# Nanobody variants against a Paraglaciecola rhodanese domain-containing protein

The target is a rhodanese domain-containing protein from Paraglaciecola.

Target sequence: MAKTLLEIVEEIKQHIPHFDCDTAAVNRKKDNGLLIDVREPSEHETESVTGAINIPRGILEMKMLTLEPNRSRPIYLHCASAVRAALSAEQLHRVGYTHLYVVTGDLKNIIQAHST

Starting nanobody, numbered sequentially rather than by an antibody scheme: AVQLQASGGGFVQPGGSLRLSCAASGFDSDNYLMGWFRQAPGKEREFVSAIDSPHDWTYYADSVKGRFTISRDNSKNTVYLQMNSLRAEDTATYYCARNEGGLPVYFRSPGIYDVWGQGTQVTVSS

Backbone model:
Amino acid sequence: MAKTLLEIVEEIKQHIPHFDCDTAAVNRKKDNGLLIDVREPSEHETESVTGAINIPRGILEMKMLTLEPNRSRPIYLHCASAVRAALSAEQLHRVGYTHLYVVTGDLKNIIQAHST
Amino acid sequence: AVQLQASGGGFVQPGGSLRLSCAASGFDSDNYLMGWFRQAPGKEREFVSAIDSPHDWTYYADSVKGRFTISRDNSKNTVYLQMNSLRAEDTATYYCARNEGGLPVYFRSPGIYDVWGQGTQVTVSS
Repeated sequence: MAKTLLEIVEEIKQHIPHFDCDTAAVNRKKDNGLLIDVREPSEHETESVTGAINIPRGILEMKMLTLEPNRSRPIYLHCASAVRAALSAEQLHRVGYTHLYVVTGDLKNIIQAHST
Repeated sequence: AVQLQASGGGFVQPGGSLRLSCAASGFDSDNYLMGWFRQAPGKEREFVSAIDSPHDWTYYADSVKGRFTISRDNSKNTVYLQMNSLRAEDTATYYCARNEGGLPVYFRSPGIYDVWGQGTQVTVSS
């Protein structure tokens, strides 16, 4: 029995925290978390949050393990519609990251929330 | 030494209210998760509610949603659980617990909490 992508994302959201873009932006300043854009590089180059680190899903675990050896560092993950971000959070948990947050909302709103 | 002191339990009629308190001492960080769990005799310890600092995100088990409210008072290093519309099924020993380092994934699991308070008994008699 194959699950739909929507069903998978909803299961992930049951145990991985998710927050709208405004809440995430405020809270990231409080906890000094990283903001990771898991979209492809061309998407990031076209339109992105200043200060976000772009790591596409295909290399995410390898790059994250080098970039952030502290597995308790808060990591905020975003994409365009939260789908890639949710799947990314699940995969980073498998390699030992314990504080993973999915940023929800449209890309324009995410960029606006982090623009200053 | 780090400590959690749970209090506020007691005997109450169905439909009544109680407020539990969990006072924390000896902790240095503003970055934590505080949770309430409960255990009835012969049952496993189950998640009730949690609140994190610094974000103040709140979480509830489905069975208590709408009846219980978690809050915190930073000036007193204390977390509260306001329990309204109590039912016989709420009868249990209530424990508060704390995870240092903020809000982890799988925060409803008892296993992620580092420090536990002594329990406080809540009895809802009919």

All structures and binding effects here are computed predictions, and none is an experimental finding.

## Trial 1: G102Y+L103I+R108Y

As a result of G102Y+L103I+R108Y, predicted affinity toward the target falls. In the starting CDR3, G102 grazes target H99, L103 rests against target P17 and Y101, and R108 hydrogen-bonds to the backbone of target Q14. The variant has no reliable placement, and the loss cannot be assigned to any single mutation. The start remains the parent sequence.

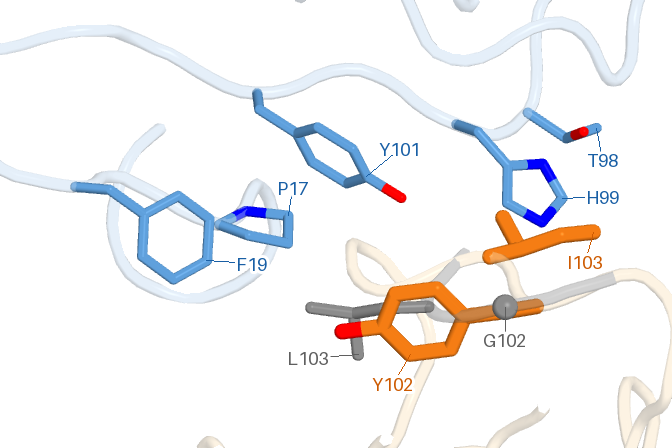
L103I and G102Y laid onto the earlier pose near target P17, H99 and Y101, with old side chains gray, new ones orange and target residues blue. These views use one predicted model apiece and draw its polar contacts as dashes; some don't hold up in repeat predictions, and the text doesn't count them.

## Trial 2: G102R+L103I+V105I

With G102R+L103I+V105I, the modelled complex seems more loosely bound. The parent's V105 sits among target I16, H93, T98 and L100, but the variant's contacts are uncertain. Extra bulk at binder position 102 or 105 could crowd the interface, though neither change is isolated here. The mutations are dropped.

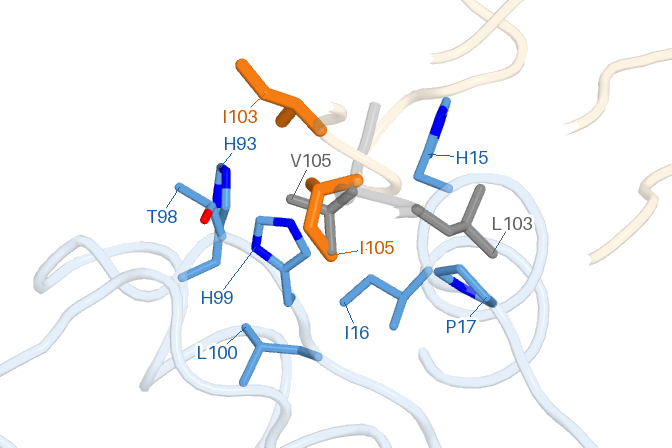
V105I and L103I near target I16, P17, H93, T98 and L100.

## Trial 3: P54L

Once P54L is in place, the binder is predicted to hold the target more tightly. P54 in CDR2 lies against target K30, and leucine keeps that contact while also reaching target D31. The longer side chain probably covers more of this helix surface. P54L enters the parent sequence.

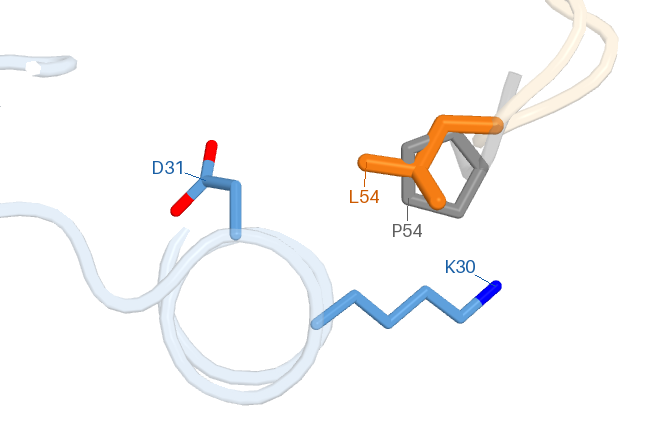
P54L beside target K30 and D31.

## Trial 4: Y106T

Carrying Y106T, the modelled complex appears much less stable than with the parent sequence. Y106 in CDR3 lies against target H15 and H93 and makes a backbone hydrogen bond with that H15. The variant's position is unresolved, but threonine is likely too small to replace an aromatic ring against these histidines. Tyrosine stays.

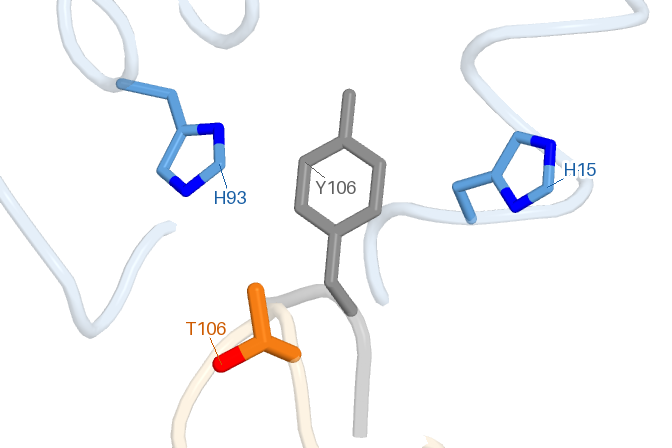
Y106T beside target H15 and H93.

## Trial 5: H55E

As a result of H55E, much of the predicted affinity is lost. H55 in CDR2 leans on target N27, and the variant yields no dependable structure. Target D31 is nearby, so repulsion between carboxylates is a plausible cause, along with loss of the ring. Histidine is retained.

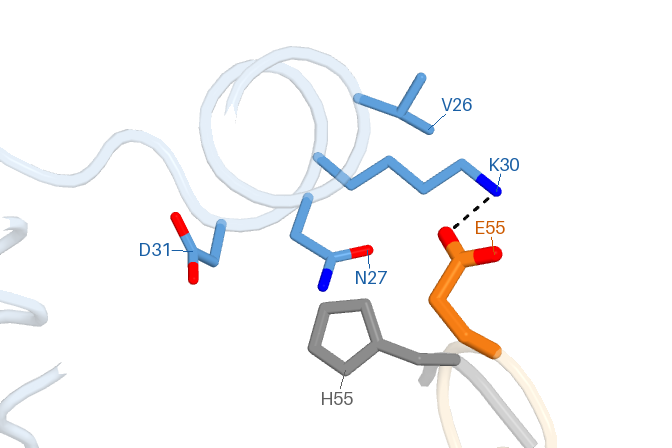
H55E near target V26, N27, K30 and D31.

## Trial 6: V105N

With V105N, the computed complex seems far more loosely bound. V105 nestles among target I16, H93, T98 and L100, its backbone hydrogen-bonded to that of T98. The new contacts cannot be trusted, but burying a polar amide in this largely nonpolar pocket would be costly. The parent sequence is unchanged.

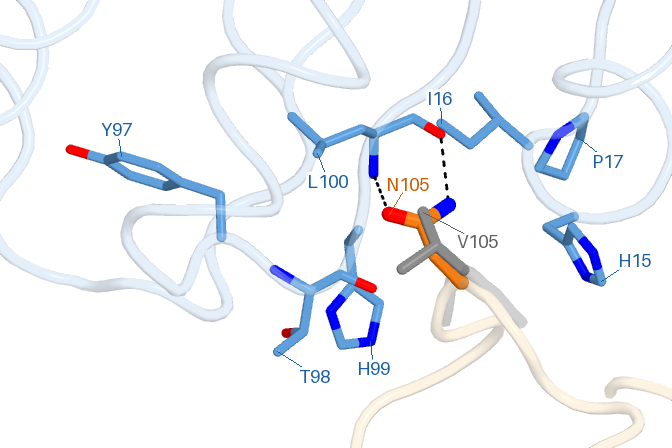
V105N among target I16, T98 and L100.

## Trial 7: L103I

Once L103I is introduced alone, the binder is expected to bind more tightly. Like leucine, isoleucine touches target P17 and Y101 and hydrogen-bonds to the latter through its backbone. Elsewhere, binder H55 gains contact with target F19 and a hydrogen bond to target D31, and binder Y106 gains a hydrogen bond to target H15. Binder W57 loses target T23, and binder G101 loses its bond to target H99.

The unchanged local contacts do not explain the gain, though a β-branched residue may favor an extended CDR3 backbone. L103I joins the parent sequence, and the losses in trials 1 and 2 probably arise from the accompanying mutations.

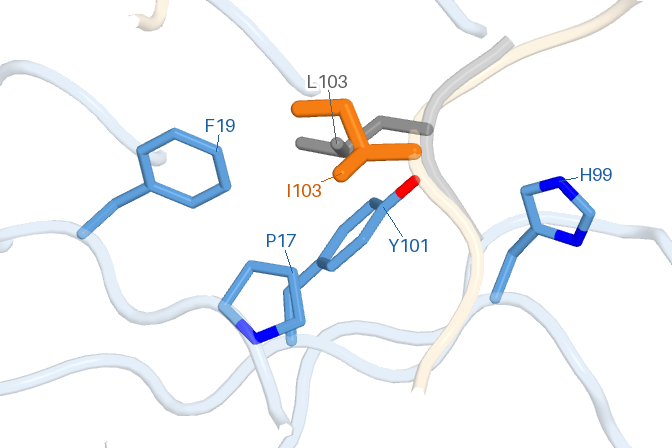
L103I near target P17, F19, H99 and Y101.

## Trial 8: L54I+H55Y+V105A

Carrying L54I+H55Y+V105A, the modelled complex appears about as stable as the parent's. I54 keeps a backbone hydrogen bond to target K30 but loses leucine's packing. Y55 preserves histidine's contacts and also presses against target D31 and Y101. A105 retains only target H93 and the backbone bond to target T98. The larger ring may offset the lost packing, but none of these mutations is carried forward.

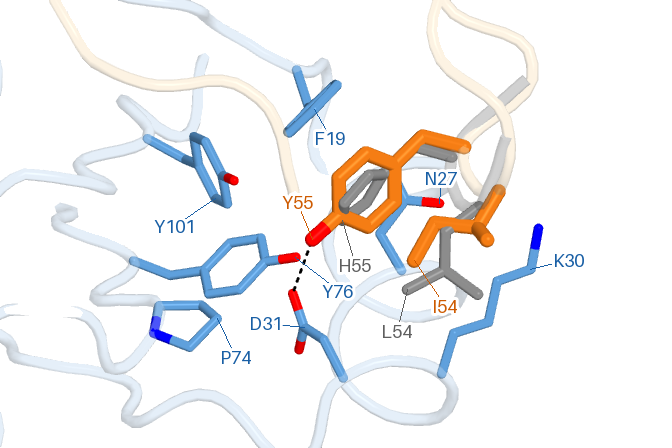
H55Y and L54I near target F19, N27, K30, D31 and Y101.

## Trial 9: P104Q+V105A+Y106R

As a result of P104Q+V105A+Y106R, predicted affinity drops sharply. In the parent, P104 skims target T98 and H99, V105 fills its pocket, and Y106 engages target H15 and H93. No credible arrangement emerges for the variant. Losing a rigid proline, a nonpolar anchor and an aromatic ring together may unseat CDR3. The set is discarded.

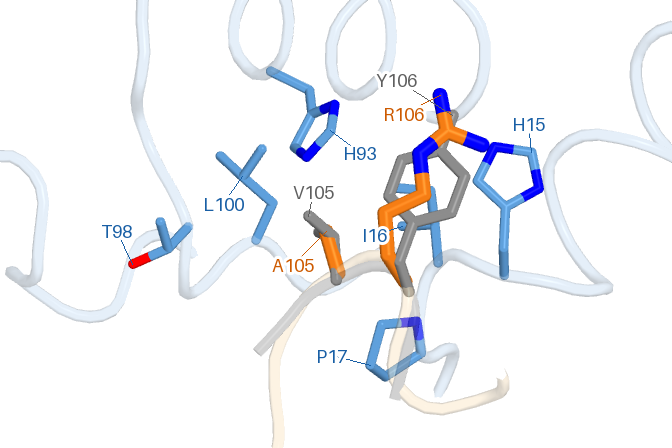
V105A and Y106R near target H15, I16, H93 and L100.

## Trial 10: V105A

With V105A alone, the predicted complex seems more loosely bound. Alanine keeps the backbone bond to target T98 but gives up valine's packing against target I16, H93, T98 and L100. Binder N99, E100 and P104 pick up contacts with target H99, while binder L54 and H55 lose some of theirs. An underfilled pocket is the likely cost, which suggests that the other mutations compensate in trial 8. Valine stays.

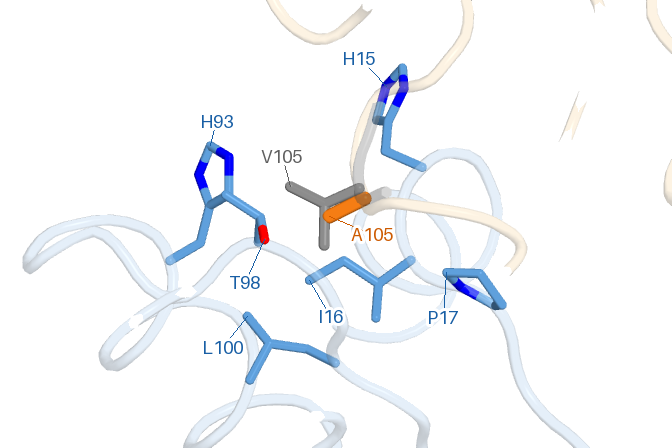
V105A among target I16, H93, T98 and L100.

## Trial 11: D28T

Once D28T is made, the binder is predicted to bind much as before. Neither residue at this CDR1 position makes lasting contact with the target, which probably explains why removing the charge matters little. Binder G101 regains its backbone bond to target H99 without evident benefit. The parent sequence keeps D28.

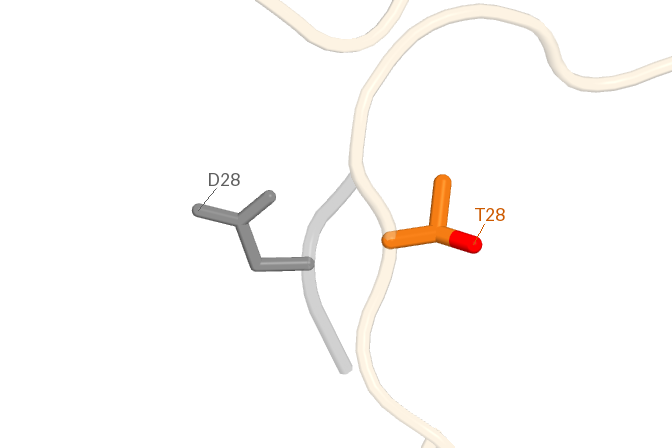
D28T, with no target residue close enough to be drawn.

## Trial 12: G102H

Carrying G102H, the computed complex appears far less stable than the parent's. Glycine only brushes target H99 and Y101, whereas histidine lies against target D31 and makes a backbone hydrogen bond to target H99. Binder P104 also gains contact with that H99. However, binder L54 and H55 both lose target D31, and H55 loses target F19. The new side chain seems to compete with CDR2 for the same surface, so its added contacts come at a price. Glycine is kept.

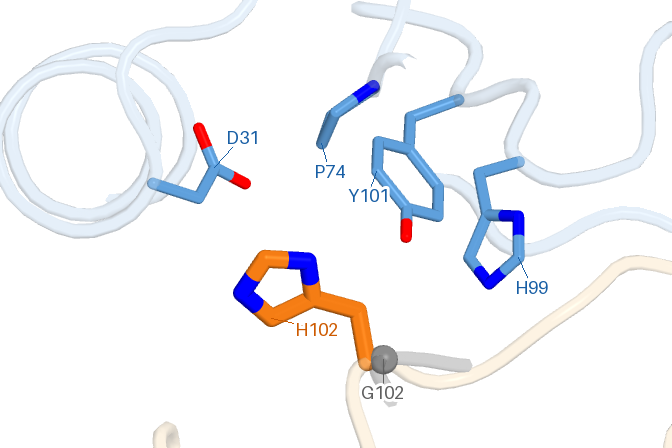
G102H near target D31, P74, H99 and Y101.

## Trial 13: R108N

As a result of R108N, predicted affinity is essentially neither gained nor lost. Asparagine preserves the hydrogen bond to the backbone of target Q14 but not arginine's packing there. Binder F107 now touches that glutamine, and binder V105 loses its packing against target T98. A neutral hydrogen-bond donor apparently suffices at binder position 108. The parent sequence retains R108.

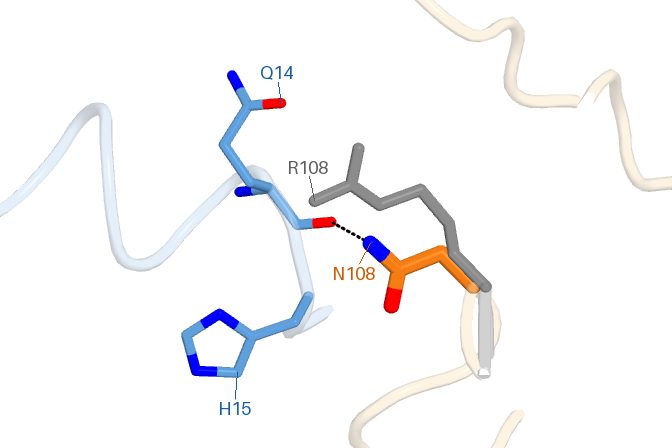
R108N beside target Q14 and H15.

## Trial 14: P104H

With P104H, the modelled complex seems much more loosely bound. P104 makes only glancing contact with target T98 and H99, and the variant cannot be placed with confidence, so contacts do not explain the loss. Proline may help shape the loop between binder I103 and V105. The mutation is dropped.

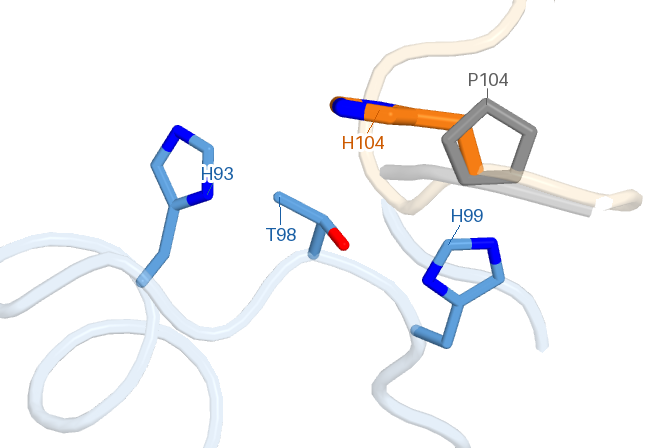
P104H near target H93, T98 and H99.

## Trial 15: D56E+G101R+F107W

Once D56E+G101R+F107W is in place, the binder is predicted to grip the target more tightly. Binder D56 and G101 have no steady contacts, whereas E56 just reaches target K30 and R101 hydrogen-bonds through its backbone to target H99. F107 covers target H15 and P17, and W107 extends that coverage to target Q14 and I16. Binder I103 loses target P17, and binder Y106 loses a hydrogen bond to target H15 while keeping their backbone pairing.

The broader indole ring is a plausible contributor, but no variant separates these mutations. All three enter the parent sequence.

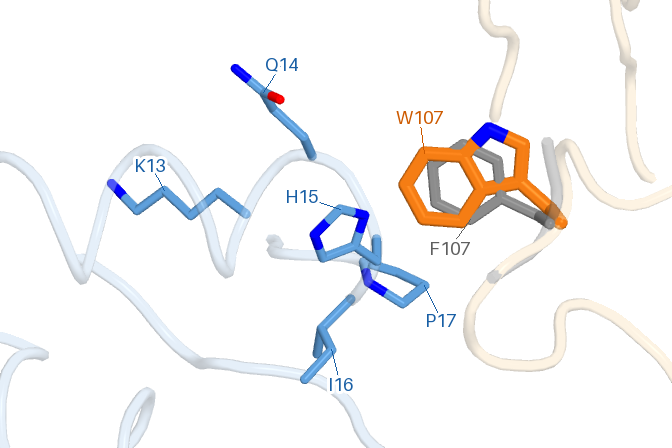
F107W alongside target K13, Q14, H15, I16 and P17.

## Trial 16: R101K+G102R+I103F

Carrying R101K+G102R+I103F, the predicted complex appears much less stable than the parent's. Binder R101 and I103 use their backbones to bond to target H99 and Y101, respectively, with G102 between them. The variant's geometry is uncertain. Every variant replacing G102 fares worse, consistent with crowding there, though the other mutations may contribute. None is kept.

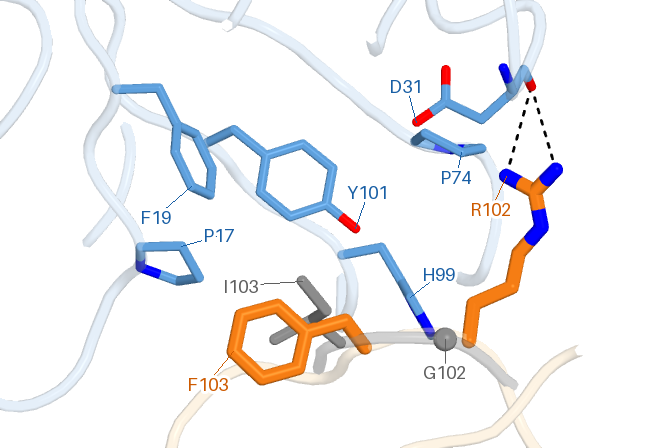
I103F and G102R near target P17, F19, D31, H99 and Y101.

## Trial 17: P104H

As a result of P104H in the updated parent sequence, predicted affinity is reduced. Proline lightly touches target P17, T98 and H99, while histidine settles against the latter two. Binder I103 gains packing with target P17 and Y101, but binder H55 loses target F19. The penalty is milder than in trial 14, suggesting that it depends on the surrounding sequence. Loop shape may again matter more than added contact, and proline stays.

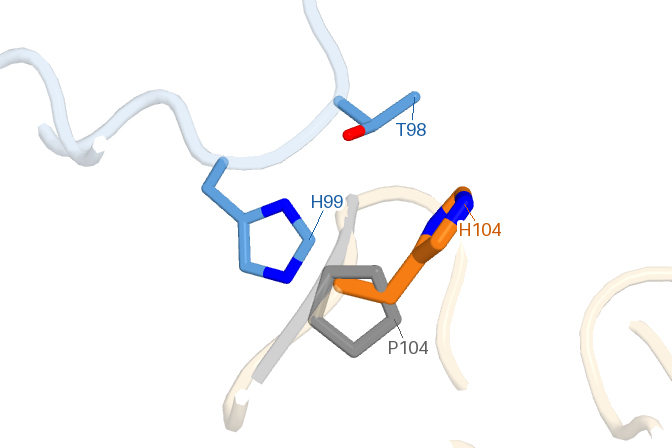
P104H beside target T98 and H99.

## Trial 18: H55Y+V105A+Y106G

With H55Y+V105A+Y106G, the computed complex seems far more loosely bound. In the parent, H55 engages target F19, N27 and D31, while V105 and Y106 both meet target H93. The variant has no trustworthy binding mode. H55Y and V105A are tolerated alongside L54I in trial 8, so loss of the Y106 ring is a likely factor, although it is not isolated here. The parent sequence stands.

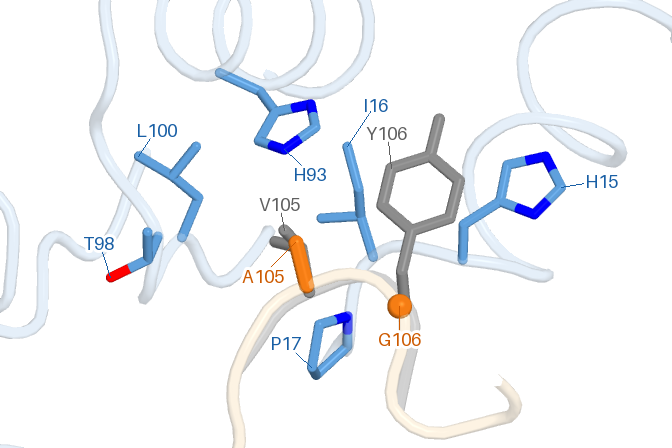
V105A and Y106G laid onto the earlier pose near target H15, I16, H93 and L100.

## Final design: P54L+D56E+G101R+L103I+F107W

The best design in the series is the trial 15 variant, which is predicted to bind far better than the start.

Final sequence: AVQLQASGGGFVQPGGSLRLSCAASGFDSDNYLMGWFRQAPGKEREFVSAIDSLHEWTYYADSVKGRFTISRDNSKNTVYLQMNSLRAEDTATYYCARNERGIPVYWRSPGIYDVWGQGTQVTVSS

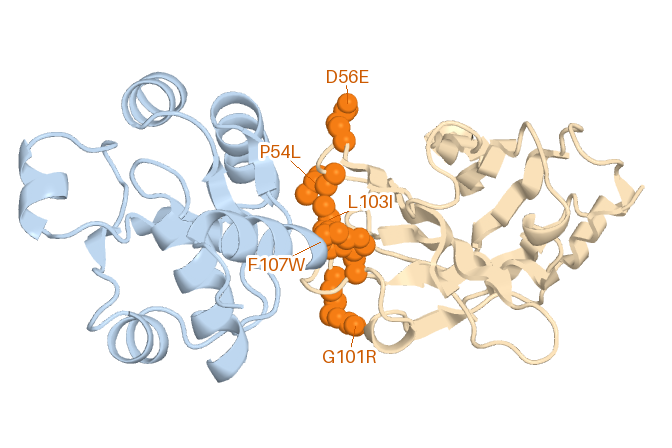
The whole final complex, with the target pale blue, the binder pale orange and side chains that differ from the start as orange spheres.

## What this target wants from a binder

The predictions favor a CDR3 held by backbone hydrogen bonds, running from binder positions 101, 103, 105 and 106 to target H99, Y101, T98 and H15, respectively. Along this loop they prefer isoleucine over leucine at 103, nonpolar valine at 105 in the pocket by target I16 and L100, and tyrosine at 106 against target H15 and H93. Tryptophan at binder position 107 spans target Q14 to P17 and is favored in combination with binder E56 and R101. Binder position 108 accepts arginine or asparagine as a donor to the backbone of target Q14.

In CDR2, the predictions favor leucine at 54 against target K30 and D31, and a hydrogen-bonding ring at 55 facing target F19, N27 and D31. Histidine serves there, while tyrosine is tested only alongside other mutations.

They disfavor glutamate at binder position 55, bulky replacements for G102, histidine in place of P104, a polar or undersized residue at 105, and loss of the ring at 106. Added contacts alone do not ensure better predicted binding, especially when they come at the expense of those CDR2 already makes.